# Designing a minibinder against 3-dehydroquinate dehydratase

A phenylalanine sits between a glutamate and an arginine on one helix of 3-dehydroquinate dehydratase from Actinomycetota, an oily ring amid charges. A 63-residue minibinder is modelled against this site, with two helices and a tail. Every structure and binding effect here comes from computation, and none is measured.

Target sequence: MKILVLNGPNIGRLGTREPDVYGYATYDDLIDVCQKAASKLNVSVDVRQTDTEGRMLAWLHEATDERYPVVLNPAAWTHYSIAVRDACAALSAPLVEIHLTNVHTREEFRRMSVISPVAAGVICGLGLAGYELALQWLATVKQREPREHGGVLSLVDPSN

Starting binder: MENLSLEELEKEMVKVIQEMNEKYKSGEIKSGLSPEAKALAKEFLKLVKAYAKKNPDFFFDDY

Here is the predicted structure of the unmutated complex.
């Protein structure tokens, strides 16, 4: 099982600004958290970051084609990128949306998301631990995936 | 836009996001690459720029 961990604008600069908001954790720390979680869960992760919508769309299309589950921190695209929302809606495996801060405690527009209506769930306010929790959940969902057997009964896939 | 307060700009930003969600749900916006979706995104980013001018400590980040 391979999971894409996709990070939007400016997350590559994590740890350089607003320590009262984001702390001192760096993007390298984010990668390390995801890789350690993947090792414990016996899954593969690929952690990526981009500042361009085109690259993010290409990665989401890759996840659709390869049936990769996604952990997405959309950063600023959360509020306005219908292109990213559309690519997320087309995914063939679950997506968990992540924010490091609790966006519900900040300016009103920050809690408005165009992504969350198409996500399987949202984790916010738990810092880097949110990535580990999302990976744990995605690993668990895969274990419950319906099986096709030559019998009469199969589990209904909730994504249908 | 230069005449709107920070509070007024925040309300306008919320309205644009709500409109994006409503139009996508209704099928009026069929693709995120459509002219309608791009126009709303551009309108939102204009509001962000105006907000940032009035609040120099503002960062549009939401990681």
């Amino acid at each position: 099982m391979k999971i894409l961990v996709l990070n939007g604008p400016n997350i590559g600069r994590l740890g350089t600004r607003e320590p009262d908001v984001y702390g001192y954790a760096t993007y390298d720390d984010l990668i390390d958290v995801c890789q350690k979680a993947a090792s414990k869960l016996n899954v593969s992760v690929d952690v990526r970051q981009t500042d361009t919508e085109g690259r993010m769309l290409a990665w989401l299309h890759e996840a659709t084609d390869e049936r990769y589950p996604v952990v997405l921190n959309p950063a600023a695209w959360t509020h306005y990128s219908i292109a990213v929302r559309d690519a997320c809606a087309a995914l063939s495996a679950p997506l968990v949306e992540i924010h490091l801060t609790n966006v519900h405690t900040r300016e009103e527009f920050r809690r408005m998301s165009v992504i969350s209506p198409v996500a399987a769930g949202v984790i916010c306010g738990l810092g880097l631990a949110g990535y580990e929790l999302a990976l744990q959940w995605l690993a668990t969902v895969k274990q419950r995936e319906p099986r096709e057997h030559g019998g009469v009964l199969s589990l209904v896939d909730p994504s249908n | 836009m230069e005449n709107l307060s920070l509070e007024e700009l925040e309300k306008e930003m919320v309205k644009v996001i709500q409109e994006m969600n409503e139009k996508y749900k209704s099928g009026e916006i069929k693709s995120g690459l459509s002219p309608e979706a791009k126009a709303l995104a551009k309108e939102f980013l204009k509001l962000v720029k105006a907000y940032a001018k009035k609040n120099p400590d503002f960062f549009f980040d939401d990681y």

Substitutions always belong to the binder, and the residues they touch to the target. Each mutant is made from the running best, initially the starting binder.

## The tail and the helices

Would Q18M/F58M/D61E hurt the binder's grip? Q18 rests on the target's M112 and F58 on F109, while D61 forms salt bridges with R106 and R110 and hydrogen-bonds to Y22. Yes, binding is predicted to weaken. No reliable pose emerges, so the cause stays open.

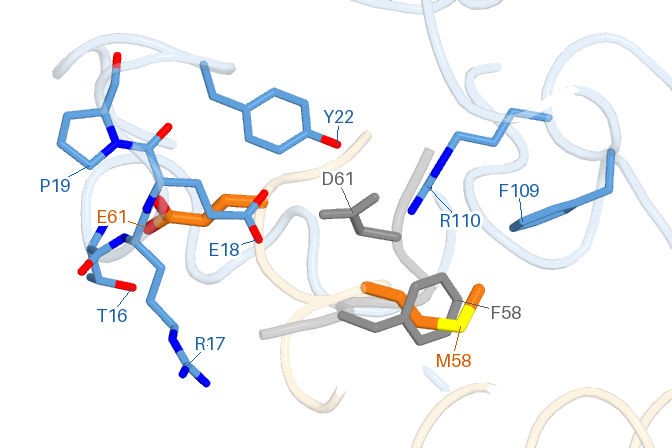
D61E and F58M laid onto the earlier pose near the target's E18, Y22, F109 and R110, with old side chains gray, new ones orange and target residues blue. The close-ups each come from a single predicted structure, whose polar contacts are dashed; the text counts only contacts that most of the models share.

Is Y51M/Y63Q an upgrade? Y51 grazes the target's E107, and Y63 nestles among N10, I11, L14, Y22 and L100. No, it is a predicted downgrade. The model cannot place this mutant with confidence, and neither substitution can be singled out.

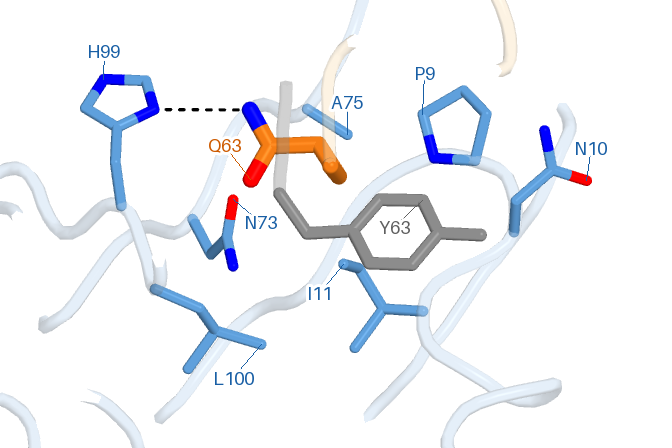
Y63Q near the target's N10, I11 and L100.

Is N21Q/F44N/D62E an improvement over the running best? N21 hydrogen-bonds to the target's R85 and the S113 backbone, F44 covers H79 and Y80, and D62 pairs with R106 and R110. No, it is a computed step backward. The pose is uncertain, though losing an aromatic ring beside two others could be costly.

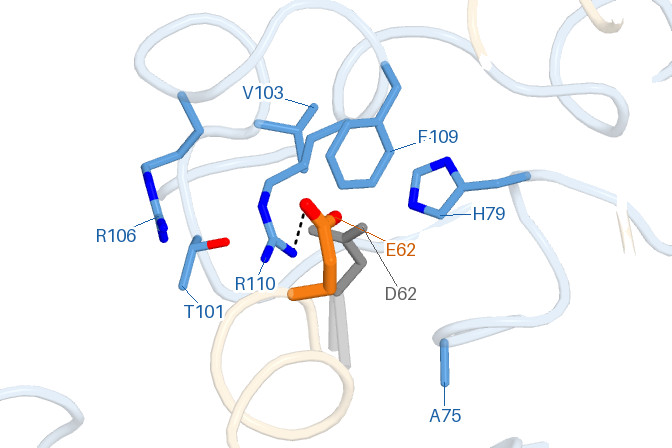
D62E near the target's H79, R106 and R110.

Does I17Y/S31K retain, exceed or fall short of the running best's binding? I17 lies against the target's H79 and M112, and S31 brushes D86. It is predicted to fall short. No dependable pose appears, but tyrosine may be too bulky for the space isoleucine fills.

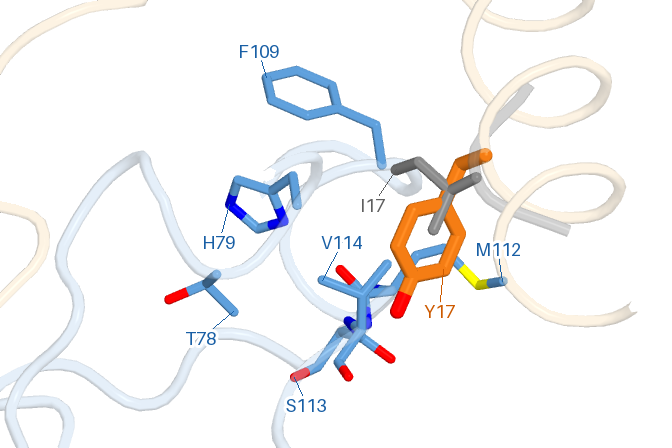
I17Y laid onto the earlier pose near the target's H79, F109 and M112.

If you are ordering I17W/F44I/D61N, should you expect better or worse binding? I17 and F44 both touch the target's H79, and D61 pairs with R106 and R110. Worse, by prediction. With the placement unresolved, crowding at position 17, a lost ring and a lost charge all remain suspects.

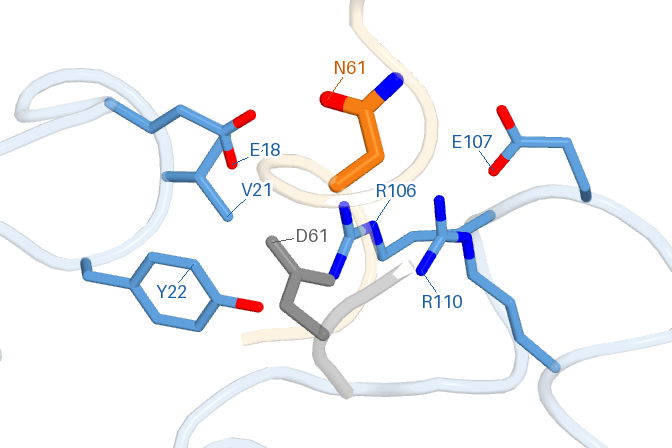
D61N laid onto the earlier pose near the target's Y22, R106 and R110.

Should you prioritize L45R/Y51F/F58R? L45 leans on the target's Y80, Y51 skims E107, and F58 meets F109. No, expected binding falls. There is no trustworthy pose, although putting charges in place of two nonpolar contacts plausibly hurts.

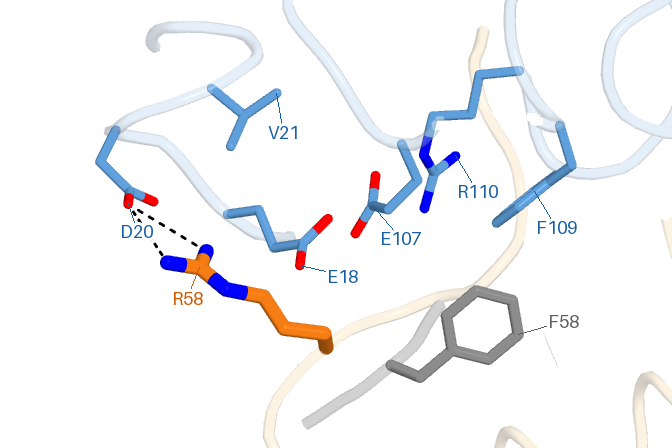
F58R near the target's E18, F109 and R110.

## The first helix and its neighbors

Would N21M loosen the binder's hold? N21 touches the target's V114 and hydrogen-bonds to R85 and the S113 backbone. No, predicted binding holds about steady, and the running best stays. The pose is doubtful, but the result hints that those hydrogen bonds are dispensable.

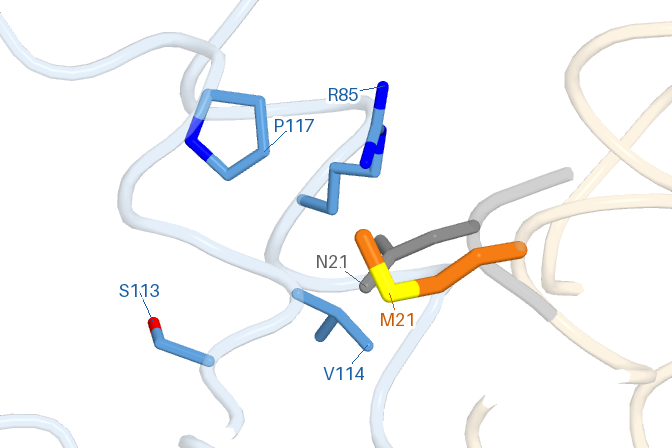
N21M near the target's R85, S113 and V114.

Is I17Q/N21M/D62N an upgrade? I17 contacts the target's H79 and M112, N21 bonds to R85, and D62 bonds to H79 and pairs with R106 and R110. Yes, it is a predicted upgrade and becomes the running best. Q17 hydrogen-bonds to the backbones of H79 and F109, M21 settles on M112 and V114, and N62 bonds to H79 and R110. A slim amide may suit position 17 by reaching backbone groups without a ring's bulk, though the three substitutions share the credit.

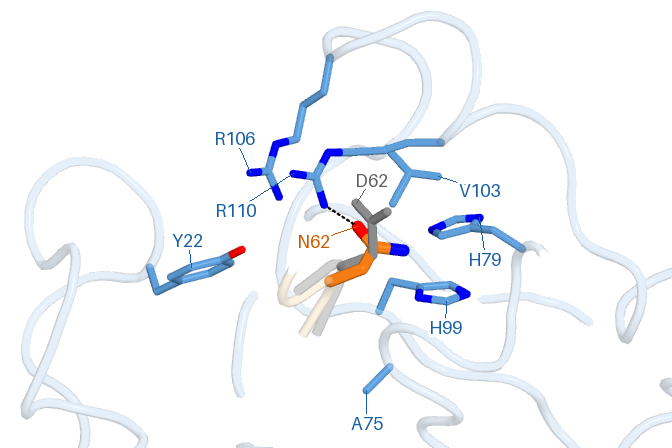
D62N near the target's A75, H79, R106 and R110.

Does Y24K/G32M/F60N improve on the running best? Y24 lies on the target's I82 and R85 and bonds to D86, which the G32 backbone also engages. F60 sits among A76, Y80 and F109. No, modelled binding slips. The pose is unreliable, but removing two well-packed rings is a possible cause.

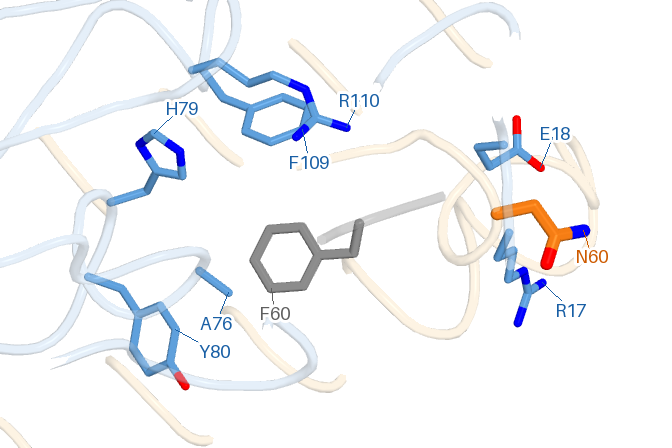
F60N laid onto the earlier pose near the target's A76, Y80 and F109.

Does E10D match, exceed or trail the running best? The binder's E10 hydrogen-bonds to the backbone of the target's E108. It exceeds it in predicted binding and is carried forward. D10 keeps that bond, adds one to the F109 backbone, and nestles against E107 and E108. The shorter side chain probably positions its carboxylate well enough to outweigh the like charge of E108 nearby.

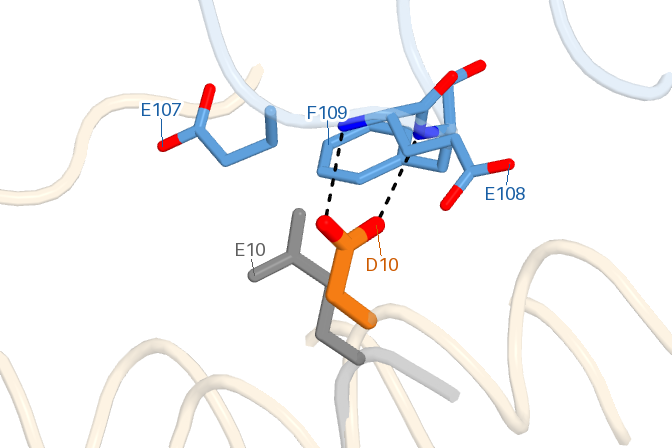
E10D near the target's E107, E108 and F109.

Would an order for M20F bring a better or a worse binder? M20 rests on the target's Y80. Far worse, by prediction. F20 touches I82 instead of Y80, suggesting that a rigid ring cannot fit where flexible methionine does.

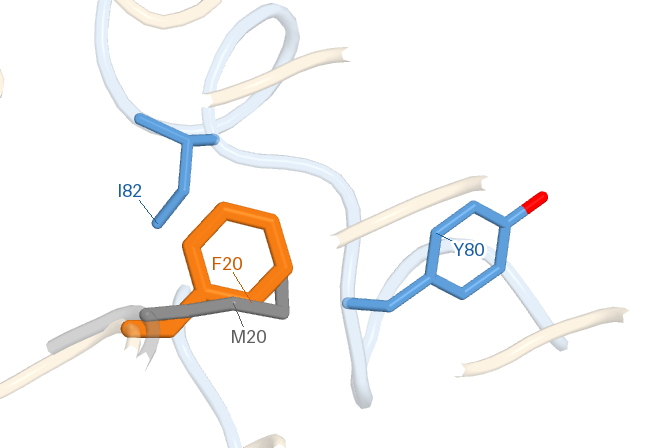
M20F near the target's Y80 and I82.

## The tail and the second helix

Does V14L/F59R/N62D deserve priority? The binder's V14 touches the target's E108 and F109, F59 lies on E18, and N62 hydrogen-bonds to R106 and R110. No, computed binding falls. The new leucine keeps the same partners, R59 forms a salt bridge with E18, and D62 regains those with R106 and R110. R59 also nears the target's positive R17, which may offset these gains. Added salt bridges are no guarantee of a better prediction.

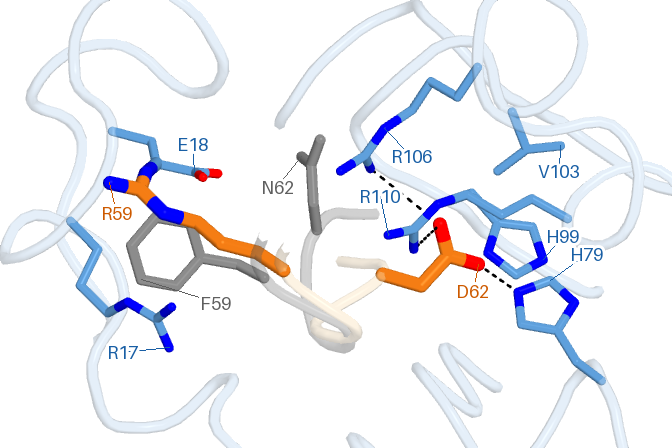
N62D and F59R near the target's R17, E18, R106 and R110.

Would F44V/F60Y hurt the grip? F44 presses on the target's Y80, and F60 on A76, Y80 and F109. Yes, predicted binding weakens sharply. No convincing pose remains. Valine may leave a gap, or tyrosine's hydroxyl may not fit the nonpolar recess.

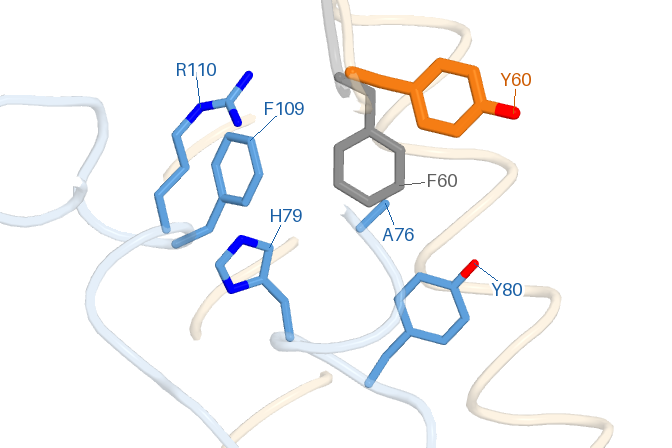
F60Y near the target's A76, Y80 and F109.

Is M13L/Y51M/F60L an upgrade? M13 touches the target's F109, Y51 meets E107, and F60 fills the space by A76, Y80 and F109. Yes, it is a predicted upgrade and the new running best. L13 stays on F109, M51 only grazes E107 and F109, and L60 keeps A76 and F109 while losing Y80. These contacts do not explain the gain, but they suggest that position 60 can do without a ring.

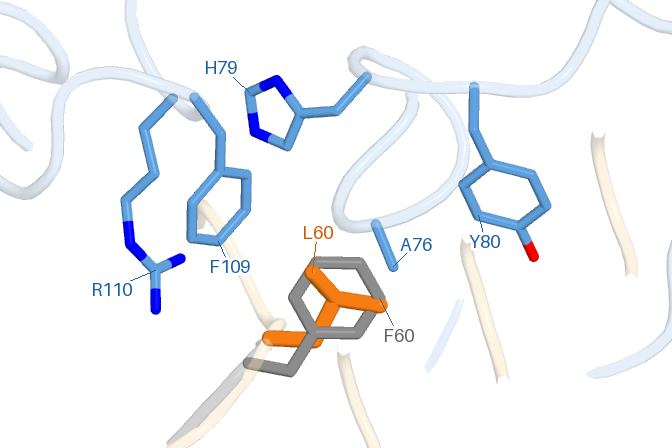
F60L near the target's A76, Y80 and F109.

Is E43R/Y63Q an improvement over the running best? E43 has no lasting contact, while Y63 lies among the target's N10, I11, L14, Y22 and L100. Yes, predicted binding improves greatly, and both substitutions are kept. Q63 hydrogen-bonds to the N10 backbone and touches L14, the binder's L60 now reaches Y80, and R43 still has no steady partner. Y63Q fared worse earlier alongside Y51M, so its effect may depend on the surrounding sequence, or R43 may help indirectly.

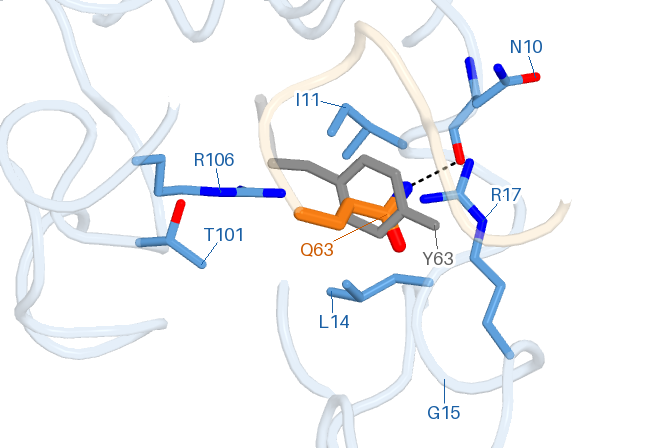
Y63Q near the target's N10, I11 and L14.

Does D10E/L60V/D61L retain, exceed or fall short of the running best's binding? D10 bonds to the target's E108 and F109 backbones, L60 touches A76, Y80 and F109, and D61 now bonds to N10 and pairs with R17. It is predicted to fall far short. The pose is uncertain, but this mutant reverses a helpful substitution, shortens a packed side chain and removes a charge.

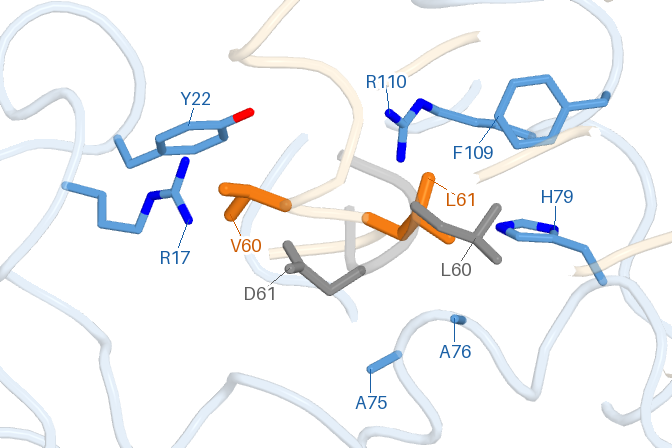
D61L and L60V laid onto the earlier pose near the target's R17, A76 and F109.

Is L33T/L45A a better or worse binder to order? L33 sits on the target's A83 and L45 on Y80. Much worse, according to the model. Neither smaller residue keeps a steady contact. L60 also loses Y80, and N62 no longer packs against H79 and V103, so the leucines may help seat the whole binder.

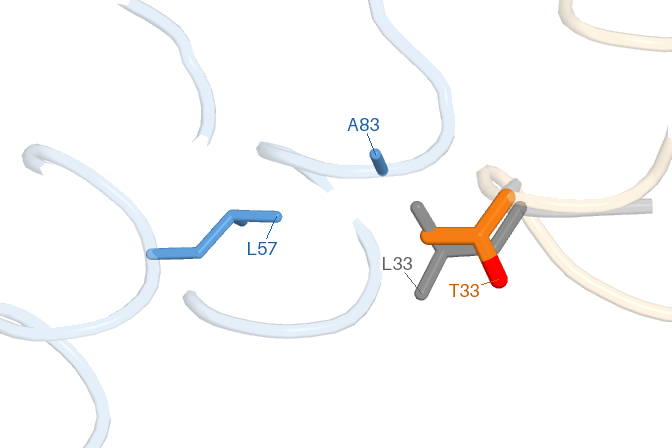
L33T near the target's L57 and A83.

## What the target wants

The best design carries E10D/M13L/I17Q/N21M/E43R/Y51M/F60L/D62N/Y63Q. It is predicted to bind far better than the start, with a confidently modelled interface.

Final binder: MENLSLEELDKELVKVQQEMMEKYKSGEIKSGLSPEAKALAKRFLKLVKAMAKKNPDFFLDNQ

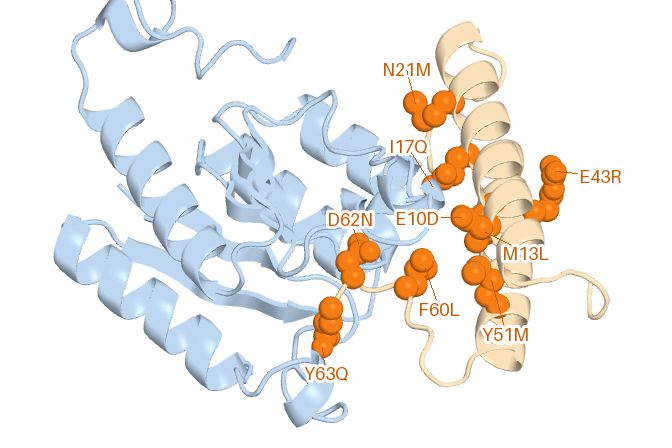
The final complex, with the target pale blue, the binder pale orange and side chains that differ from the start as orange spheres.

The predictions favor nonpolar cover for the target's Y80 and F109. The binder's M20, A41 and L45 meet Y80, its L13, V14 and F58 meet F109, and F44 and L60 span both. Nearby, L33 covers the target's A83, while Y24 packs on I82 and bonds to D86.

They also favor compact polar side chains that reach the target's backbone: aspartate at binder position 10, glutamine at 17 and, in the final context, glutamine at 63. In the tail, D61 pairs with the target's R17, and a neutral N62 bonds to H79 and R110.

The clearest things to avoid are phenylalanine at 20 and the longer glutamate at 10, each compared in isolation. More tentatively, since these came in combinations, the predictions disfavor rings at 17, smaller residues at 33, 44 and 45, asparagine, tyrosine or valine at 60, and replacing F58 or D61.